# Substitutions in a nanobody against a DUF5611 protein

The target was a DUF5611 domain-containing protein from a Euryarchaeota archaeon, possibly a single domain of it: MRALGIPVQSYAIKRGHYKNIEGVRLKDVMETTFGPVQDEGGKFVASYGALERIAAWTDGKSLFVDTSANPKVDDDTAVRTRQAWNTFLERATGFDAKQRSKRAQDETKKGVPDVKV

The starting binder was a 114-residue nanobody (VHH): QVQLVESGGGLVQAEGSLRLSCLVSGDISVEVGMGWYRQAPGKQREFVARITRSGSTNYADSVRGRFTISKDNSKKTLYLQMGSLQPEDTAVYYCRLESLKDYWGQGTQVTVSS

Folding the sequences together gives this model.
Amino acid sequence: MRALGIPVQSYAIKRGHYKNIEGVRLKDVMETTFGPVQDEGGKFVASYGALERIAAWTDGKSLFVDTSANPKVDDDTAVRTRQAWNTFLERATGFDAKQRSKRAQDETKKGVPDVKV
Amino acid sequence: QVQLVESGGGLVQAEGSLRLSCLVSGDISVEVGMGWYRQAPGKQREFVARITRSGSTNYADSVRGRFTISKDNSKKTLYLQMGSLQPEDTAVYYCRLESLKDYWGQGTQVTVSS
């Protein structure tokens, strides 16, 4: 199997945090986290560890990400990828991994539909 | 779409045993580990046990020696074998999958009567 993709994911942006990722600032956040970033028609694209493609963009309310992964990486690569991913999301949204995990659990209990792009 | 479904909870007498199961469905892009958490009424969610994708385990002090976490990758199922149950173990137990995003189950109730 080639790279494994999942549906586009949406993450809430902490109130007041959008100014830190508007415009090319999102690209800068991605570059400091994942390395080289390409601009593909308003989406910023990188690769890192197990993630063969990370595409990110924002509409001013949410951060959207589209990823493709190699499922056959070793454990160390999987761990480093998740660590970098959590760092990226915290920098981009203002919410840390614990806050996002709690939000995800709360949404599961309510059955809340997310934005599907 | 990733979904986690817990089962195996119920009412059991003190010193009894239960085995919880968590069935994972859907495509998982990056998996680091899985775990069990629990939440009693009026309390915060607490860690119970965790297993990494390579099989290393960690336990909360309150359950060490009594609970065993395990997984069966061919059945996409995570287990929690709970022994020597006490009333203090009464809680809703949640399965967690550590991927790029955390996924949680809806929970299964465990009630230990004295």

The nanobody sat against a mostly helical site. CDR1 touched target Leu4, Ala78, Val79 and Arg82, while CDR2 met target Val73 and Asp75. CDR3 reached target Leu51, Arg82, Trp85 and Ser101, and the framework lay along the target helix running from Ser101 to Thr108. Numbering is sequential along each chain and follows no antibody scheme.

All structures, and all judgments of whether binding rose, fell or held, were computed rather than measured. Each variant was built on and compared with the reference, the best design up to that point.

## Glu31Ile

Binder Glu31, in CDR1, only grazed target Ala78. The isoleucine variant ranked better and became the reference. Ile31 also just grazed Ala78, so direct contacts did not explain the gain, though the binder's pose shifted.

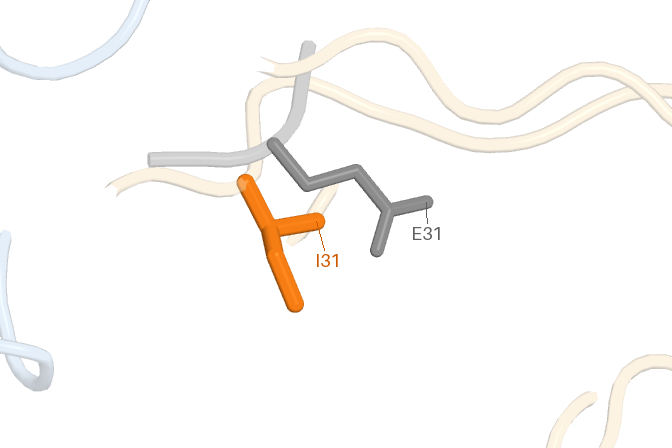
Glu31Ile, with no target residue near enough to draw; close-ups show old side chains in gray, new ones in orange and target residues in blue. Each close-up shows one of several predicted models, with close polar atoms joined by dashes; the description keeps to bonds found in a majority of the models.

## Thr52Ile + Ser99Ile

Binder Thr52 (CDR2) hydrogen-bonded to target Asp75, and the backbone of Ser99 (CDR3) to target Arg82. This pair ranked far worse, and no reliable complex was predicted. Branched hydrocarbons may have fitted poorly beside these charged partners, but neither substitution could be blamed individually.

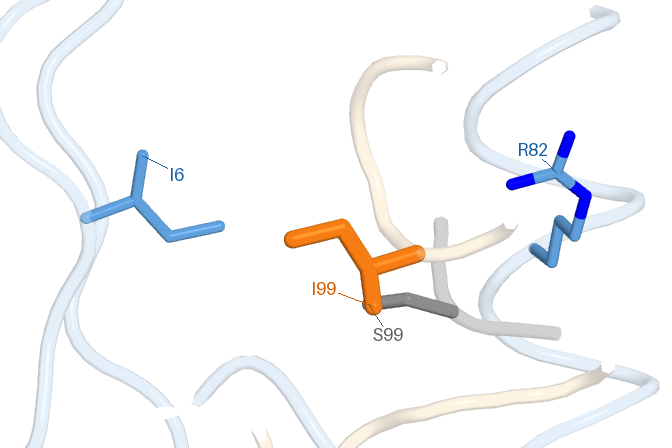
Ser99Ile with target Ile6 and Arg82.

## Thr52Glu

Here the threonine bonded to target Asp75 was replaced on its own. The result ranked far worse. Glu52 put a negative charge close to the Asp75 carboxylate, so repulsion was the likely cause.

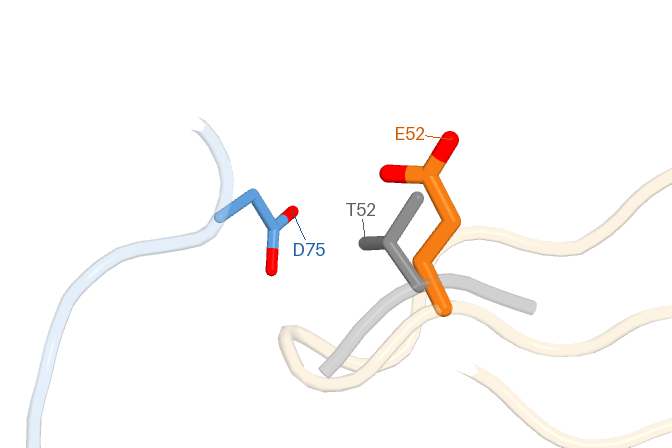
Thr52Glu with target Asp75.

## Asp102Glu

In CDR3, binder Asp102 formed a salt bridge with target Arg82. Lengthening it by a methylene gave a far worse ranking. Glu102 barely reached target Arg82 and Ser101, and the bridge was gone. The charge was unchanged, so the placement of the carboxylate apparently mattered.

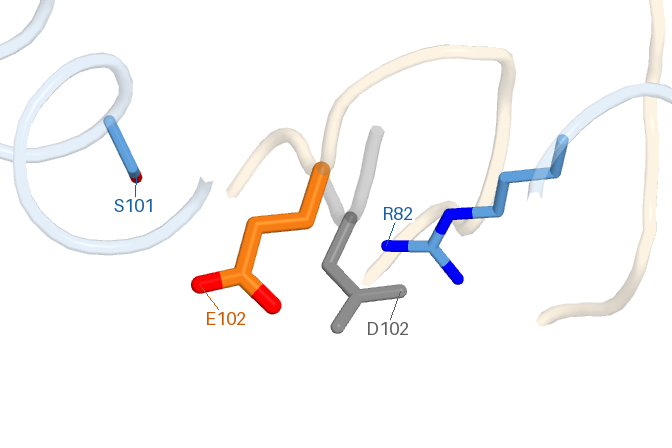
Asp102Glu with target Arg82 and Ser101.

## Ser29Gln

Binder Ser29, in CDR1, rested against target Ile6. Glutamine ranked better and was carried forward. Gln29 packed against target Leu4, Ile6, Thr67 and Ala69, and hydrogen-bonded to the backbones of Leu4 and Thr67 and to the Thr67 side chain. Its length probably let the amide reach polar groups that serine could not.

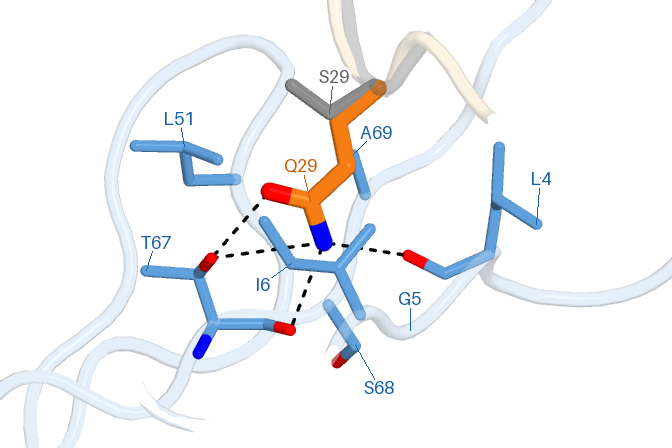
Ser29Gln among target residues including Leu4, Ile6, Thr67 and Ala69.

## Ser99Asp + Asp102Glu

Both CDR3 residues engaged target Arg82, Ser99 through its backbone and Asp102 through a salt bridge. Together the substitutions ranked far worse. Asp99 kept the backbone bond, but Glu102 again failed to form the bridge, which may account for much of the drop. The pose also moved: binder Gln29 lost its bonds to the target backbone, while binder Asp27 and Arg53 gained packing against target Ile6 and Asp75, respectively.

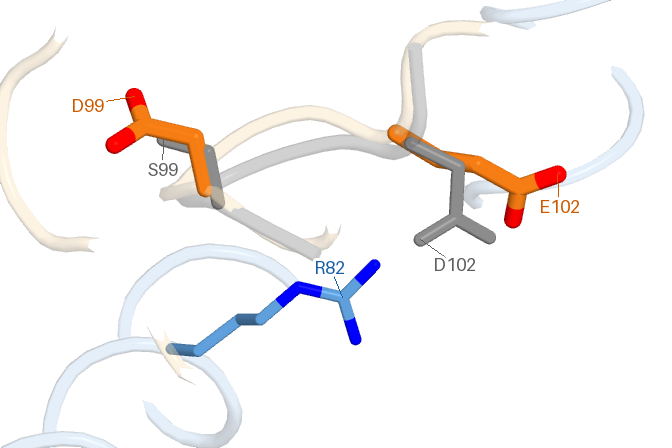
Ser99Asp + Asp102Glu with target Arg82.

## Ser99Asp + Asp102Gln

The same partners of target Arg82 were changed, this time with an amide at binder position 102. The variant ranked far worse and yielded no trustworthy pose. Neutral glutamine cannot form a salt bridge, a plausible cause that this pair did not isolate.

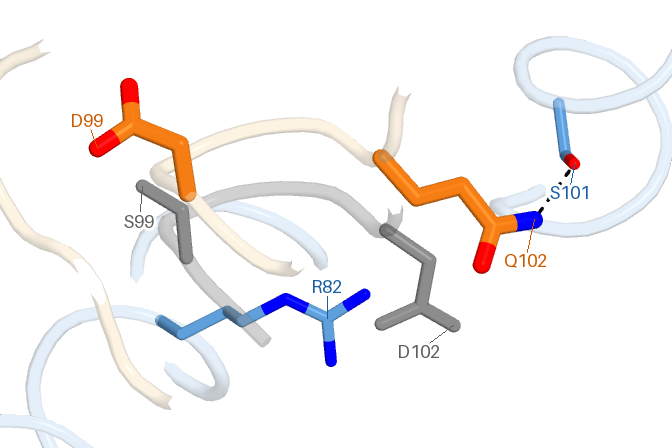
Ser99Asp + Asp102Gln with target Arg82 and Ser101.

## Gln29Pro

Binder Gln29 held hydrogen bonds to target Leu4 and Thr67 and packed on Ile6 and Ala69. Proline ranked worse. It merely brushed target Leu4, Ala69, Asn70 and Pro71, and its short, nonpolar ring presumably could replace neither the reach nor the bonding of glutamine.

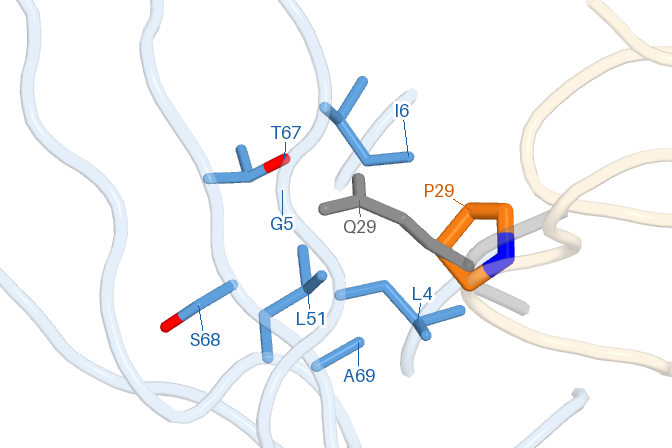
Gln29Pro among target residues including Leu4, Ile6, Thr67 and Ala69.

## Val30Thr

Binder Val30, in CDR1, packed against target Ala50 and Ala78. Threonine, of nearly the same shape, ranked far worse. Thr30 made no stable target contact, and neighbouring Gln29 let go of target Thr67, although binder Arg53 picked up target Pro71. A hydroxyl probably suited this nonpolar patch poorly.

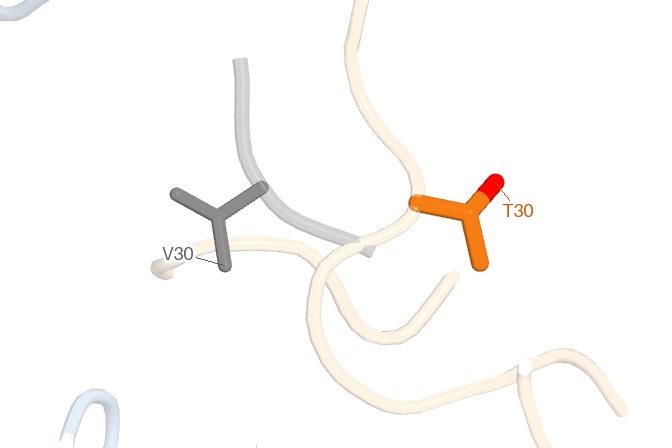
Val30Thr, with the old binder superposed on the new pose and no target residue near enough to draw.

## Gln29Phe

An aromatic ring replaced the binder amide bonded to target Leu4 and Thr67. It ranked far worse. Phe29 packed on target Ile6 and Ala69, but the hydrogen bonds disappeared and the pose shifted. Hydrophobic bulk seemed a poor exchange for bonding to the target backbone.

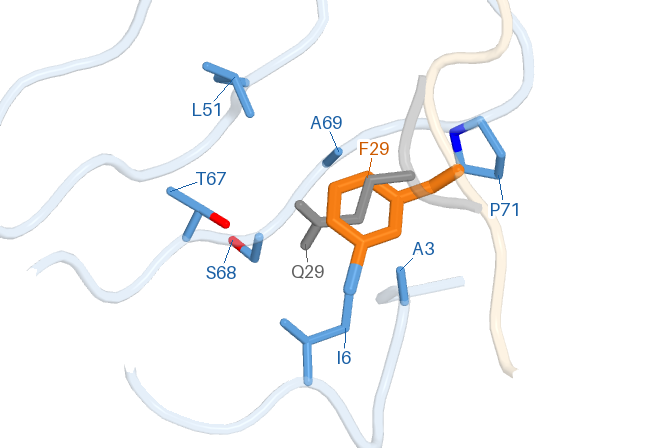
Gln29Phe among target residues including Ile6, Thr67 and Ala69.

## Ile28Leu + Gln29Val

In CDR1, Ile28 lightly touched target Leu4, next to Gln29 and its bonds to Leu4 and Thr67. The combination ranked worse. Leu28 stayed marginal, and Val29 packed on target Leu4, Ile6 and Ala69 without hydrogen bonding. Binder Thr52 and Ser54 also lost bonds to target Asp75, though Val30, Arg45 and Arg53 gained contacts. Losing the amide fitted the earlier results at position 29, but its share was not isolated.

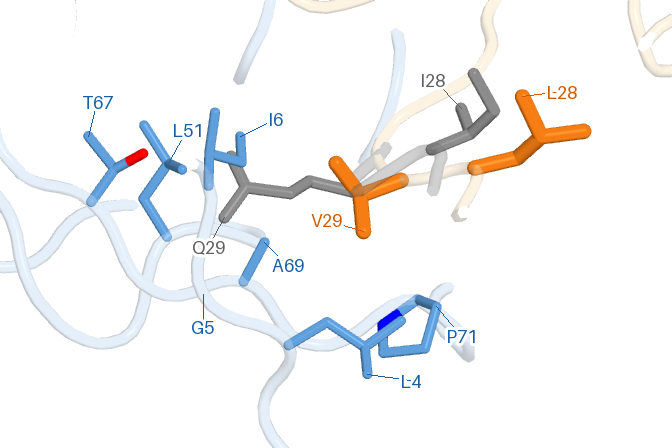
Ile28Leu + Gln29Val among target residues including Leu4, Ile6, Thr67 and Pro71.

## Asp27Asn

Binder Asp27, in CDR1, lay against target Leu4. Asparagine ranked about the same, and the reference stayed. Asn27 only skimmed target Gly5 and Ile6, suggesting that neither the charge nor that packing contributed much.

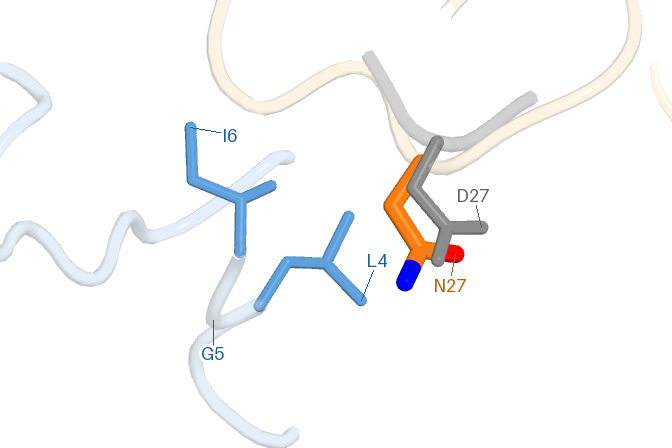
Asp27Asn with target Leu4, Gly5 and Ile6.

## Val30Leu + Ser54Arg

Binder Val30 sat on target Ala50 and Ala78, while Ser54 (CDR2) bonded to target Asp75 through both backbone and side chain. This variant ranked worse. Leu30 packed on target Ala78 and Thr81, and Arg54 formed a salt bridge with Asp75, but the bonds from Ser54 and Thr52 were lost. The larger side chains may have disturbed a close fit, and either could have been responsible.

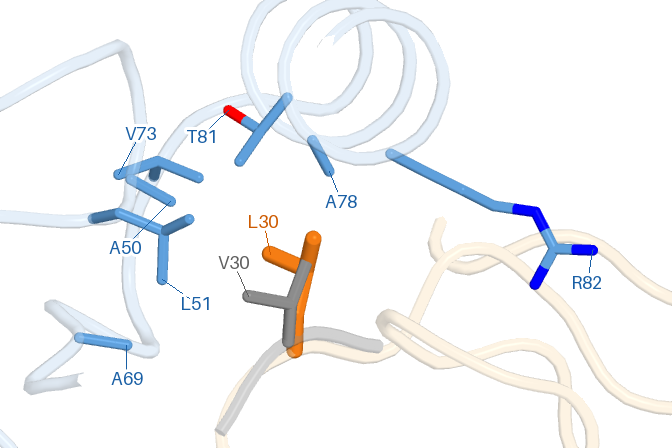
Val30Leu among target residues including Ala50, Ala78 and Thr81.

## Leu100Gly

Binder Leu100, in CDR3, packed against target Leu51 and Trp85. With glycine the design ranked far worse, and no credible pose emerged. Removing the side chain likely took away a hydrophobic anchor and may also have loosened the loop.

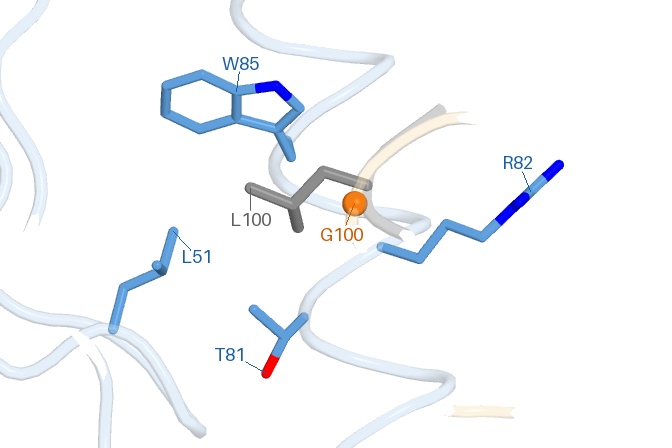
Leu100Gly superposed on the earlier design's pose, with target Leu51, Thr81, Arg82 and Trp85.

## Ser99Asp

Binder Ser99, whose backbone bonded to target Arg82, was now changed alone. Aspartate ranked worse, though by less than when paired with substitutions at position 102. It kept the backbone bond but formed no salt bridge. Binder Asp27 gained packing on target Ile6, while Gln29 lost its bonds to the Leu4 and Thr67 backbones, so the cost may have been paid in CDR1.

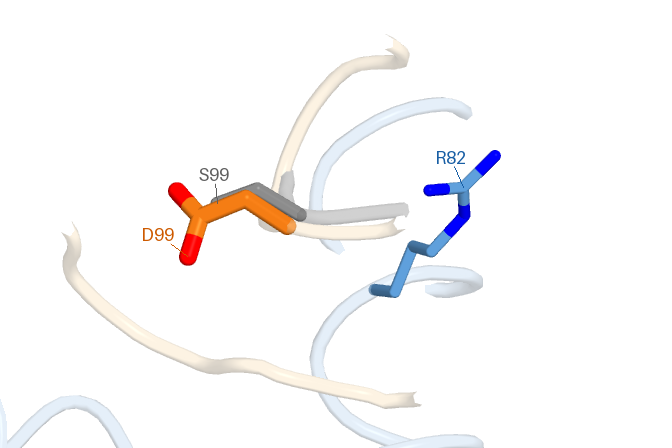
Ser99Asp with target Arg82.

## Ser99Asn

The same binder serine beside target Arg82 was next exchanged for a neutral amide. That ranked far worse. The backbone bond survived, but the pose shifted and binder Gln29 lost its bond to target Leu4. Since aspartate and asparagine both fell short, size seemed a likelier problem than charge, although the contacts did not explain the gap between them.

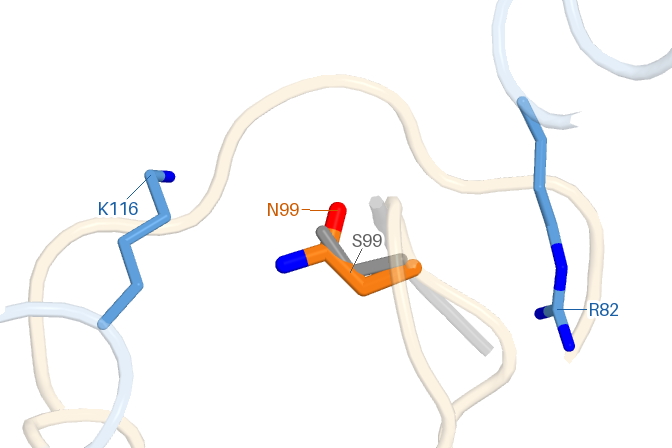
Ser99Asn with target Arg82 and Lys116.

## Gly33Ala + Lys101Asn

Binder Gly33 (CDR1) had no consistent target contact, and binder Lys101 (CDR3) barely met target Arg82. The pair ranked better and became the reference. Ala33 still made no lasting contact, whereas Asn101 hydrogen-bonded to and packed against target Tyr11. Binder Arg45 engaged target Gln105 and Glu98 packed on Arg82, while Thr52 lost its bond to Asp75.

The Tyr11 contact and the removal of a positive charge near Arg82 may have helped, and alanine may have steadied CDR1. Neither substitution was tested alone.

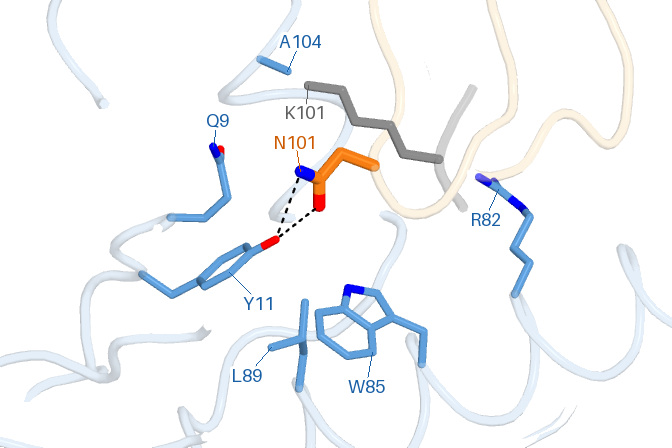
Lys101Asn among target residues including Tyr11, Arg82 and Trp85.

## The final design and what the target favors

The best design carried Ser29Gln + Glu31Ile + Gly33Ala + Lys101Asn. It ranked far better than the start, with a confidently predicted interface.

Its sequence was: QVQLVESGGGLVQAEGSLRLSCLVSGDIQVIVAMGWYRQAPGKQREFVARITRSGSTNYADSVRGRFTISKDNSKKTLYLQMGSLQPEDTAVYYCRLESLNDYWGQGTQVTVSS

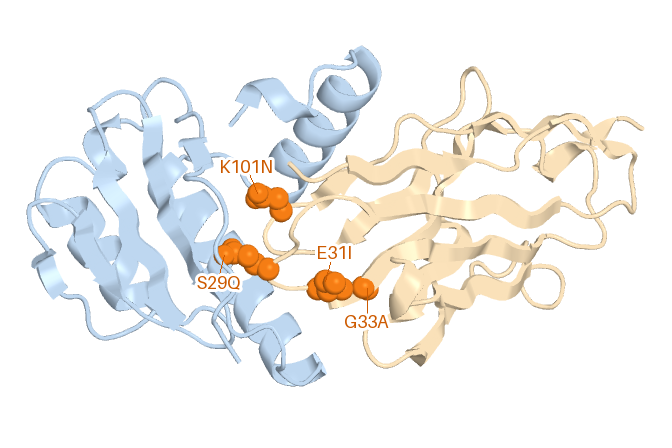
The final complex, with the target in pale blue, the binder in pale orange and side chains differing from the start as orange spheres.

The predictions favored a CDR3 with aspartate at 102 to bridge target Arg82, a hydrophobic leucine at 100 against target Leu51 and Trp85, and a small serine at 99. In CDR1 they favored glutamine at 29, bonding to target Leu4 and Thr67, and nonpolar valine at 30 against target Ala78. Isoleucine at 31 helped for unclear reasons, and Ala33 and Asn101 were supported only as a pair.

Binder Arg53 and Ser54 held target Asp75 throughout much of the series, and framework Arg45 and Trp104 lay on the helix around target Gln105 in the final model, but none of these was varied alone. Binder position 27 tolerated losing its charge.

The predictions argued against an acid at binder position 52 beside target Asp75, a nonpolar residue at 29, a polar one at 30, a larger one at 99 and glycine at 100. They also disfavored lengthening Asp102, even with its charge preserved.